# A nanobody against the transcription modulator YdgT

The target was YdgT, a transcription modulator from Symbiopectobacterium, and the sequence used may represent a single domain of the protein.

Target sequence: MTTAEYLLKFRKVNTLDSLEKLYDHLNYSLTDNKEIINMSRAADHRRAELSTGGKLYDLGCIPKSVWRFVL

Starting nanobody sequence: QVQLVESGGGVVQPGRSLRLSCAASGFTFDYGADGWYRQAPGKQRELVASIRSPGDIINYADSVKGRFTISRDNSKNTMYLQMNSLKPEDTAVYYCAKSFSYTPRGYNYWGQGTQVTVSS

The predicted pose of the binder on its target:
Amino acid sequence: MTTAEYLLKFRKVNTLDSLEKLYDHLNYSLTDNKEIINMSRAADHRRAELSTGGKLYDLGCIPKSVWRFVL
Amino acid sequence: QVQLVESGGGVVQPGRSLRLSCAASGFTFDYGADGWYRQAPGKQRELVASIRSPGDIINYADSVKGRFTISRDNSKNTMYLQMNSLKPEDTAVYYCAKSFSYTPRGYNYWGQGTQVTVSS
Repeated sequence: MTTAEYLLKFRKVNTLDSLEKLYDHLNYSLTDNKEIINMSRAADHRRAELSTGGKLYDLGCIPKSVWRFVL
Repeated sequence: QVQLVESGGGVVQPGRSLRLSCAASGFTFDYGADGWYRQAPGKQRELVASIRSPGDIINYADSVKGRFTISRDNSKNTMYLQMNSLKPEDTAVYYCAKSFSYTPRGYNYWGQGTQVTVSS
């Protein structure tokens, strides 16, 4: 699956707690490195969205200043 | 297919310097969380230094602040640890680690380690 397809999965949840549970499940179950990389980037994108009040960003469009709020 | 290979360890006298390298294959250091960890005999593995990308957020263990510097060279796909003013308590096996997540809950890959020994 692509990063965009994983982001659609992560956008179905709206709290950091539910996001981290879905991330942990996928990170444990995936074995292909390309899948893990794509999934991880999508999860981080959604972390950034949720950390800034749920504003949606296109992939690659998160400002550098937003990343400081991803803890 | 994914590998981390540490190099640059050795035996040195206190006050000297070493530079560790962590060469990556199968992924790049331009995204995620990357770090150096160390484990001394009889102790638990501890964080030494980390860098998160994007944003270039760097953290150091208090015991190495001002003496150690983490960096990376993306053109060489290599992460570095410059260790200055080495002390006997820095003696350990040093590991590099990679998380594909920006906020790591654990690390996806670890190197095999490189020994650093600081003795008079």

The site was largely helical. It included the target's acidic E20, D24 and D44, its basic R41, R47, K64 and R68, and its hydrophobic I36, I37 and W67, along with V70 and L71 in the terminal loop. Residues are numbered sequentially along each chain, without an antibody numbering scheme.

All structures and outcomes described here were computed, so they are plausible predictions that no measurement has confirmed. Each variant was made from, and compared with, the best design so far, called the reference.

## CDR1 beside the target's R41

The first swap, D30G, removed a CDR1 side chain that only grazed the target's R41. Predicted affinity was essentially unchanged, and the starting design remained the reference. The glycine made no lasting contact, which suggested that the aspartate had contributed little.

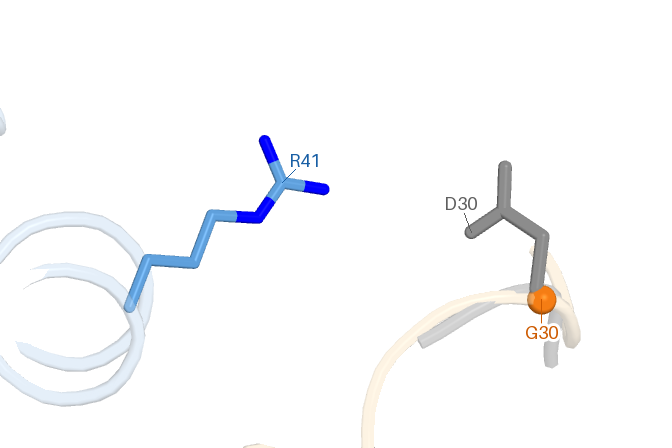
D30G near the target's R41, with the old side chain in gray, the new residue in orange and target residues in blue. Here and below, any dashes link polar atoms that lie close in one sampled model; the text follows the consensus of the predictions, so the two can differ.

## CDR3 along the target's helices

In the binder's CDR3, F100 rested against the target's I37, and F100Y added a hydroxyl to its ring. The variant was predicted to bind about as well and was not kept. Tyrosine still lay against I37, apparently gaining nothing from the polar group.

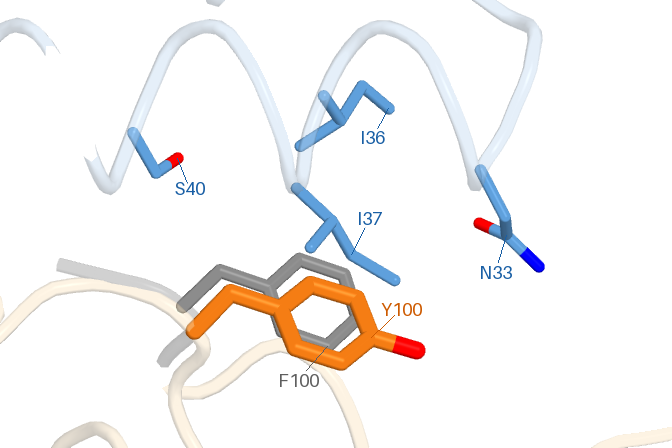
F100Y with the target's N33, I36, I37 and S40.

R105K replaced a CDR3 arginine that packed against the target's E20 and formed a salt bridge with it. The modelled interaction was about as strong as before, so arginine stayed. Lysine formed salt bridges with the target's E20 and D24, suggesting that either positive side chain suited this acidic patch.

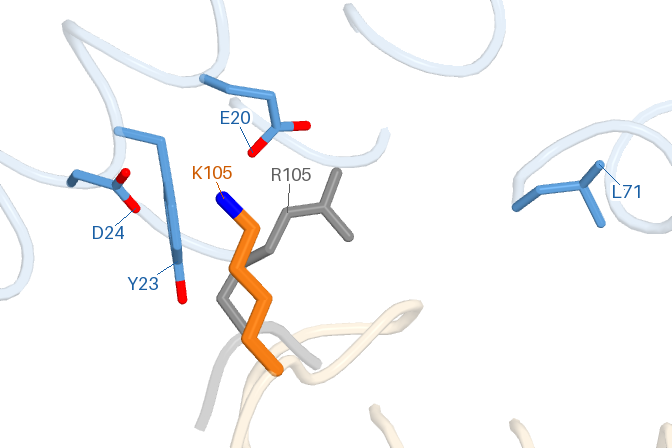
R105K with the target's E20, Y23, D24 and L71.

The binder's Y102 lay against the target's D44, W67 and V70, and its backbone hydrogen-bonded to D44. With Y102P, predicted affinity decreased, and the swap was dropped. The variant could not be placed reliably on the target, so its contacts were unknown. Proline lacks a backbone amide hydrogen and restricts loop shape, and either property might have disrupted the bond to D44.

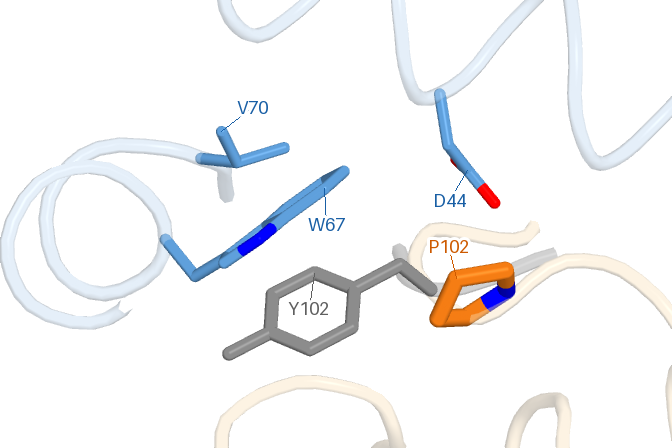
Y102P with the target's D44, W67 and V70.

F100W put a larger ring system where phenylalanine met the target's I37. It was expected neither to help nor to hurt, and the reference stood. Tryptophan reached the target's I36 as well as I37, but the broader contact brought no evident advantage.

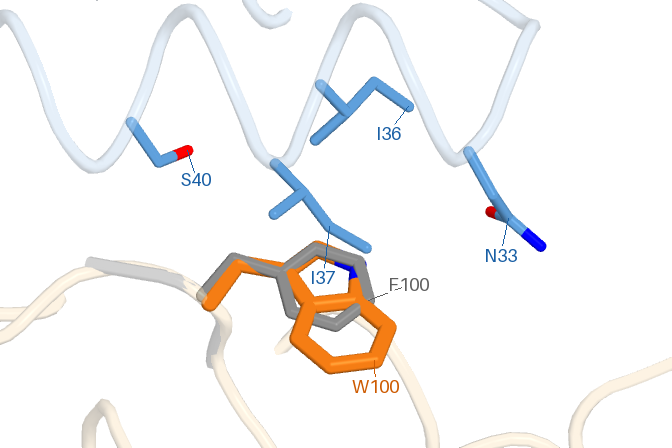
F100W with the target's N33, I36, I37 and S40.

F100L exchanged the same ring on the target's I37 for a branched aliphatic side chain. Predicted binding again held steady, and phenylalanine was retained. Leucine preserved the contact with I37, implying that this hydrophobic patch did not require an aromatic partner.

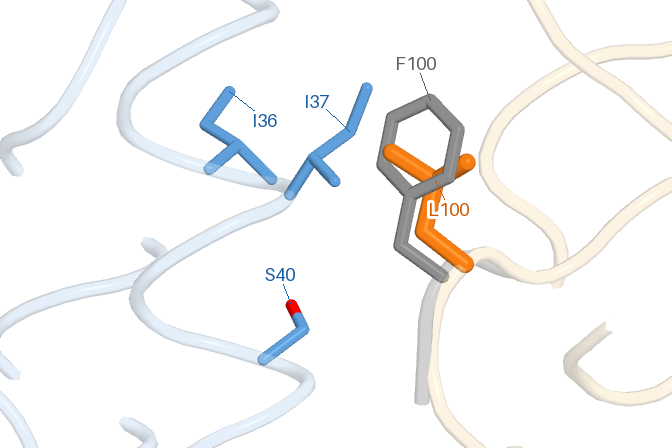
F100L with the target's I36, I37 and S40.

Y102R substituted a long, positive side chain for the tyrosine that touched the target's D44, W67 and V70. This variant was predicted to bind better and became the reference. Arginine kept the backbone bond to D44 and the packing against W67, and added hydrogen bonds to the backbone of W67 and V70. Its guanidinium group probably suited the carbonyl oxygens exposed where the target's helix ended.

Elsewhere, the binder's D56 gained a salt bridge with the target's K64, and its R105 settled against the target's D24. The binder's R52 lost a hydrogen bond to the V70 backbone.

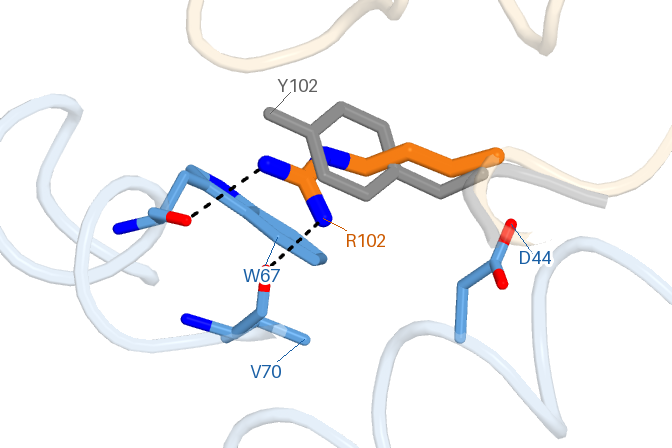
Y102R with the target's D44, W67 and V70.

## CDR2 and CDR1 around the target's W67 and D44

G55A added a methyl group to a CDR2 glycine that brushed the target's K64 and W67. Predicted affinity increased, and the swap was carried forward with Y102R. Alanine made only glancing contact with those residues and the target's R68, while the salt bridge from the binder's D56 to K64 disappeared. These contacts did not explain the gain, although alanine may have steadied the loop by limiting its backbone freedom.

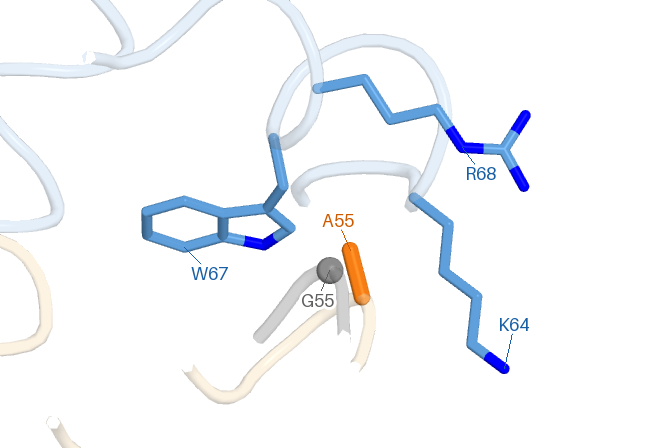
G55A with the target's K64, W67 and R68.

In CDR1, Y31 lay against the target's R41 and D44 and hydrogen-bonded to D44. Removing its hydroxyl with Y31F gave a comparable predicted binder, which was not adopted. Phenylalanine lost the hydrogen bond but kept the packing and extended it to the target's W67. The binder's V2 and D30 gained contacts with the target's N33 and R41, respectively, while its S101 lost a bond to D44 and its R105 left the target's Y23. The gains and losses may have cancelled.

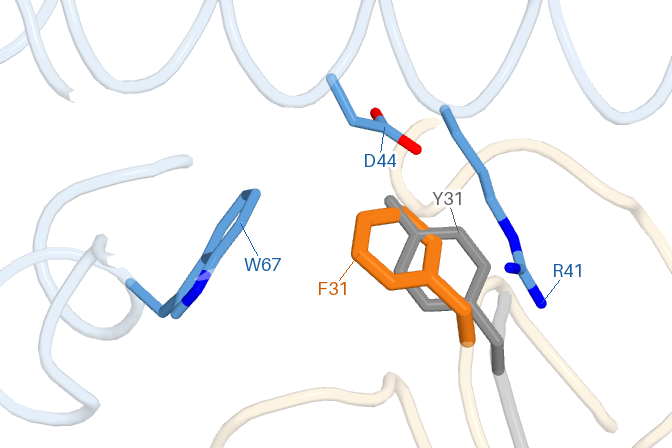
Y31F with the target's R41, D44 and W67.

P54N placed a polar, more flexible residue where a CDR2 proline sat against the target's W67. The modelled interaction became far weaker, and proline stayed. Asparagine found no stable partner. The binder's R102 lost its bonds to the backbone of W67 and V70, and its Y31 stopped packing against the target's D44. New contacts from the binder's T103 and N108 to the target's V70 and N27 did not compensate. Proline probably supplied both a nonpolar face for W67 and a loop shape that supported neighboring contacts.

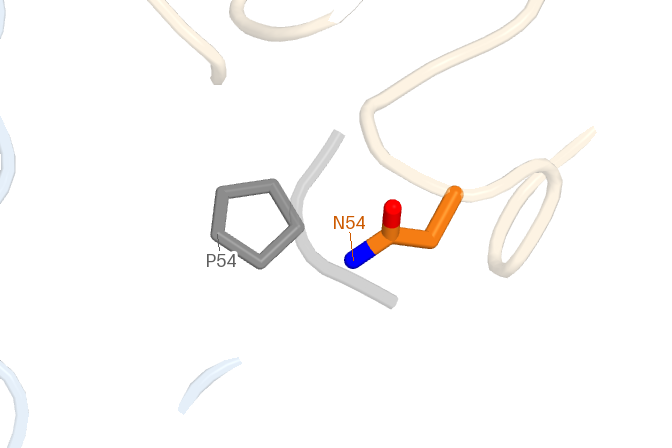
P54N, with the old binder laid onto the new pose and no target residue close enough to be drawn.

R52E reversed the charge of a CDR2 residue that by then only skimmed the target's V70 and L71. The swap was expected to hurt and was discarded. Glutamate made no persistent contact, the binder's P54 came away from the target's W67, and R102 again lost its bonds to the target backbone, although the binder's V2, S101 and T103 gained contacts. A negative charge may have been unfavorable near the backbone carbonyls and terminal carboxylate at the end of the target chain.

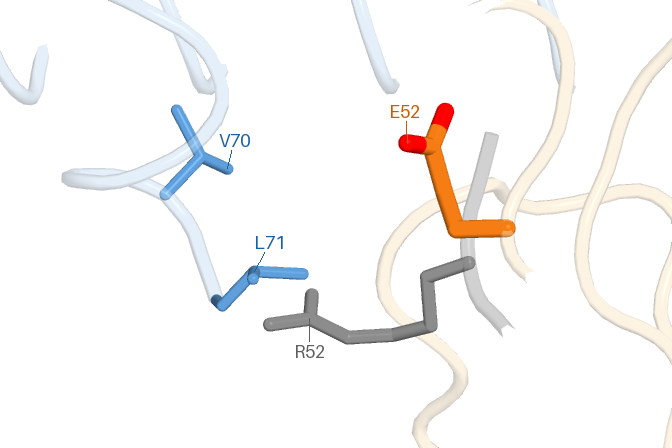
R52E with the target's V70 and L71.

Y31P removed the CDR1 ring that lay across the target's R41 and D44, together with its hydrogen bond to D44. The result was a poorer predicted binder, leaving the reference unchanged. Proline touched only R41, though the binder's S101 gained a hydrogen bond to the target's R47. Since phenylalanine had been tolerated, lost ring packing or a constrained backbone was a likelier cause than the missing hydroxyl.

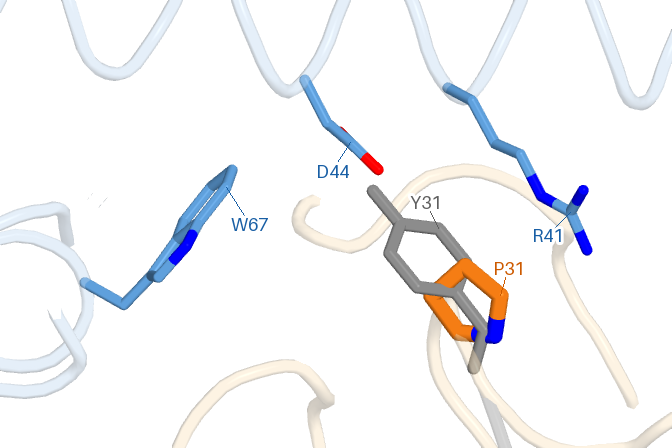
Y31P with the target's R41, D44 and W67.

P54H replaced the proline against the target's W67 with an aromatic, polar residue. Predicted affinity decreased, and the swap was set aside. Histidine still met W67, but the binder's T103 lost its packing against the target's R47 and its bond to the L71 backbone, and R105 no longer packed against the target's D24. New hydrogen bonds from the binder's S101 and N108 did not offset this. Keeping a ring on W67 may explain why histidine cost less than asparagine, while neither reproduced proline's rigidity.

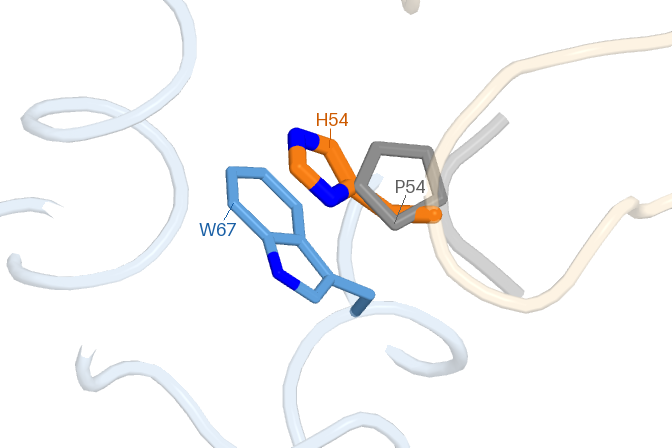
P54H with the target's W67.

## The base of CDR3 and the target's N33

The binder's Y109 packed against the target's N33 and hydrogen-bonded to it. Y109S shortened this side chain to a small alcohol. The modelled interaction got stronger, and the swap joined Y102R and G55A in the reference. Serine itself had no steady contact, but the binder's framework residue V2 now lay against N33. Removing the bulky ring may have allowed a closer fit, although the V2 contact had also appeared in variants that brought no gain.

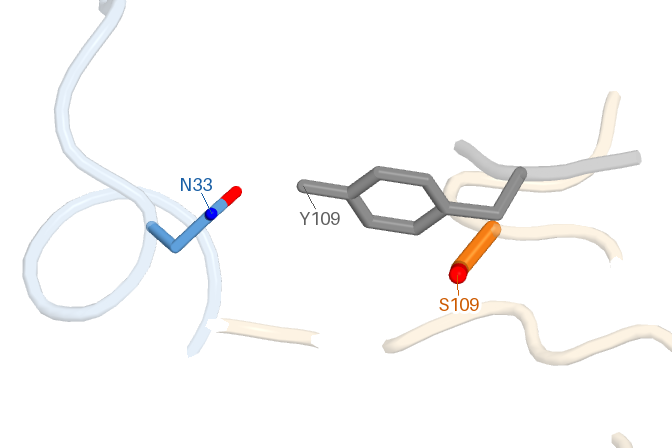
Y109S with the target's N33.

Y107K introduced a positive charge at a CDR3 tyrosine that had no regular contact with the target. The variant was predicted to bind far worse and was not kept. No dependable arrangement of the complex emerged, so contacts could not explain the loss. The tyrosine may have supported the shape of CDR3 from within the nanobody.

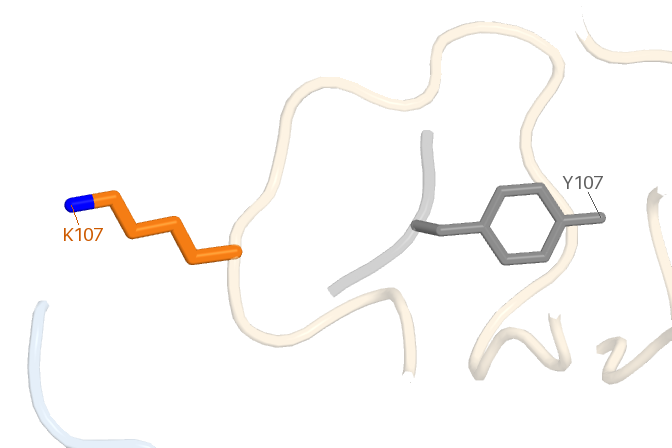
Y107K, with the variant laid onto the earlier design's pose and no target residue near enough to be drawn.

## CDR2 facing the target's C-terminal region

A55W put a bulky indole where the binder's alanine lightly touched the target's K64, W67 and R68. Predicted affinity fell sharply, and alanine was retained. Tryptophan packed against K64 and W67, but the binder's P54 lost its contact with W67, and R102 lost its bonds to the backbone of W67 and V70. The position seemed to have room for a methyl group, whereas a large ring displaced more useful interactions.

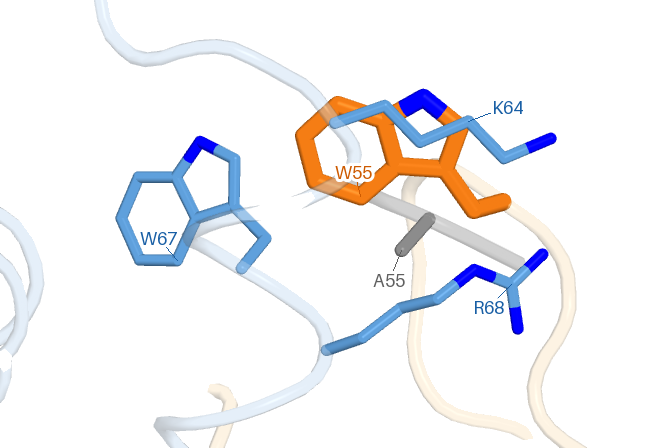
A55W with the target's K64, W67 and R68.

R52M exchanged the arginine at the fringe of the target's V70 and L71 for an uncharged chain. It made little difference to predicted binding, and the reference stayed. Methionine had no sustained contact with the target. Taken with R52E, this suggested that the positive charge was dispensable and that the earlier penalty came from adding a negative one.

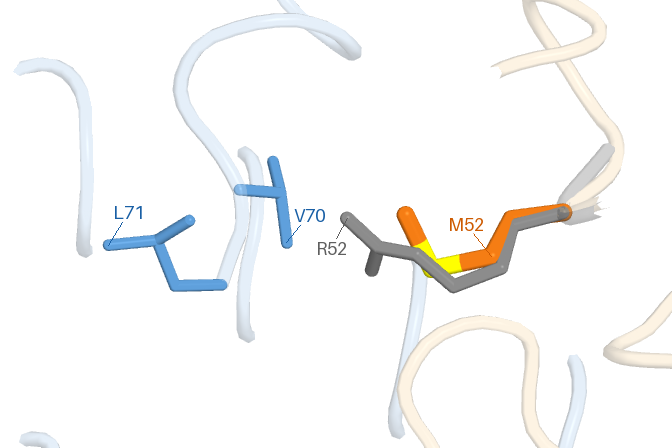
R52M with the target's V70 and L71.

## CDR3 on the target's isoleucine patch

In this reference, the binder's F100 covered the target's I36 and I37, and F100M replaced its ring with a flexible thioether chain. The variant was predicted to bind worse and was dropped. Methionine touched the same isoleucines, but the binder's V2 lost contact with the target's N33. An unbranched chain may have packed less firmly than a ring or leucine, though those swaps had been tested on an earlier reference.

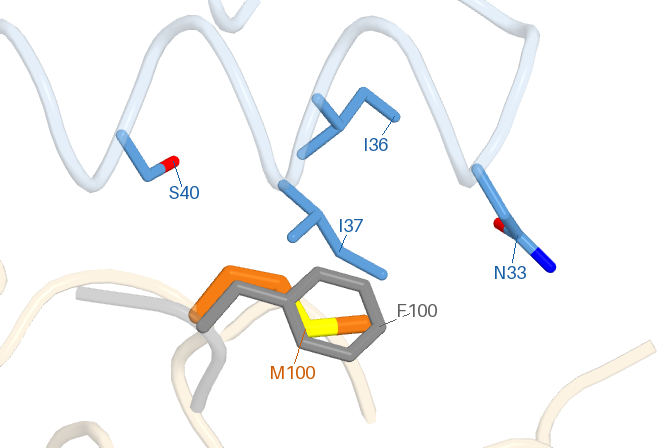
F100M with the target's N33, I36, I37 and S40.

## The interface as a whole

The best design combined G55A, Y102R and Y109S. It was predicted to bind far better than the starting nanobody, with moderate confidence in the modelled interface.

Final nanobody sequence: QVQLVESGGGVVQPGRSLRLSCAASGFTFDYGADGWYRQAPGKQRELVASIRSPADIINYADSVKGRFTISRDNSKNTMYLQMNSLKPEDTAVYYCAKSFSRTPRGYNSWGQGTQVTVSS

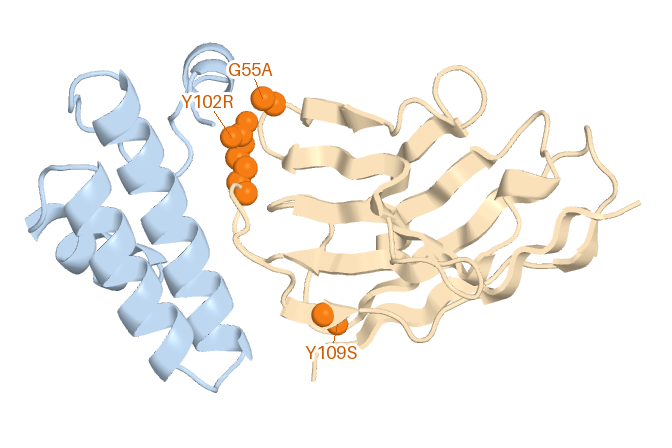
The whole final complex, with the target in pale blue, the binder in pale orange and the side chains that differ from the start as orange spheres.

The predictions favored an interface centered on the target's D44 and W67. Arginine at binder position 102 linked D44 to the backbone of W67 and V70, supported by proline at 54 against W67 and an aromatic ring at 31 across R41 and D44. The binder's S101 bonded to D44 and its T103 lay against the target's R47 and L71, though neither was varied. Farther out, the target's E20 and D24 accepted arginine or lysine at binder position 105, and its isoleucine patch accepted an aromatic residue or leucine at 100.

At the binder's edges, the predictions favored small side chains, with alanine at 55 and serine at 109, and supported keeping Y107 despite its lack of direct contact. They argued against proline at 31 or 102, a negative charge at 52, asparagine or histidine at 54, a bulky ring at 55, methionine at 100 and lysine at 107.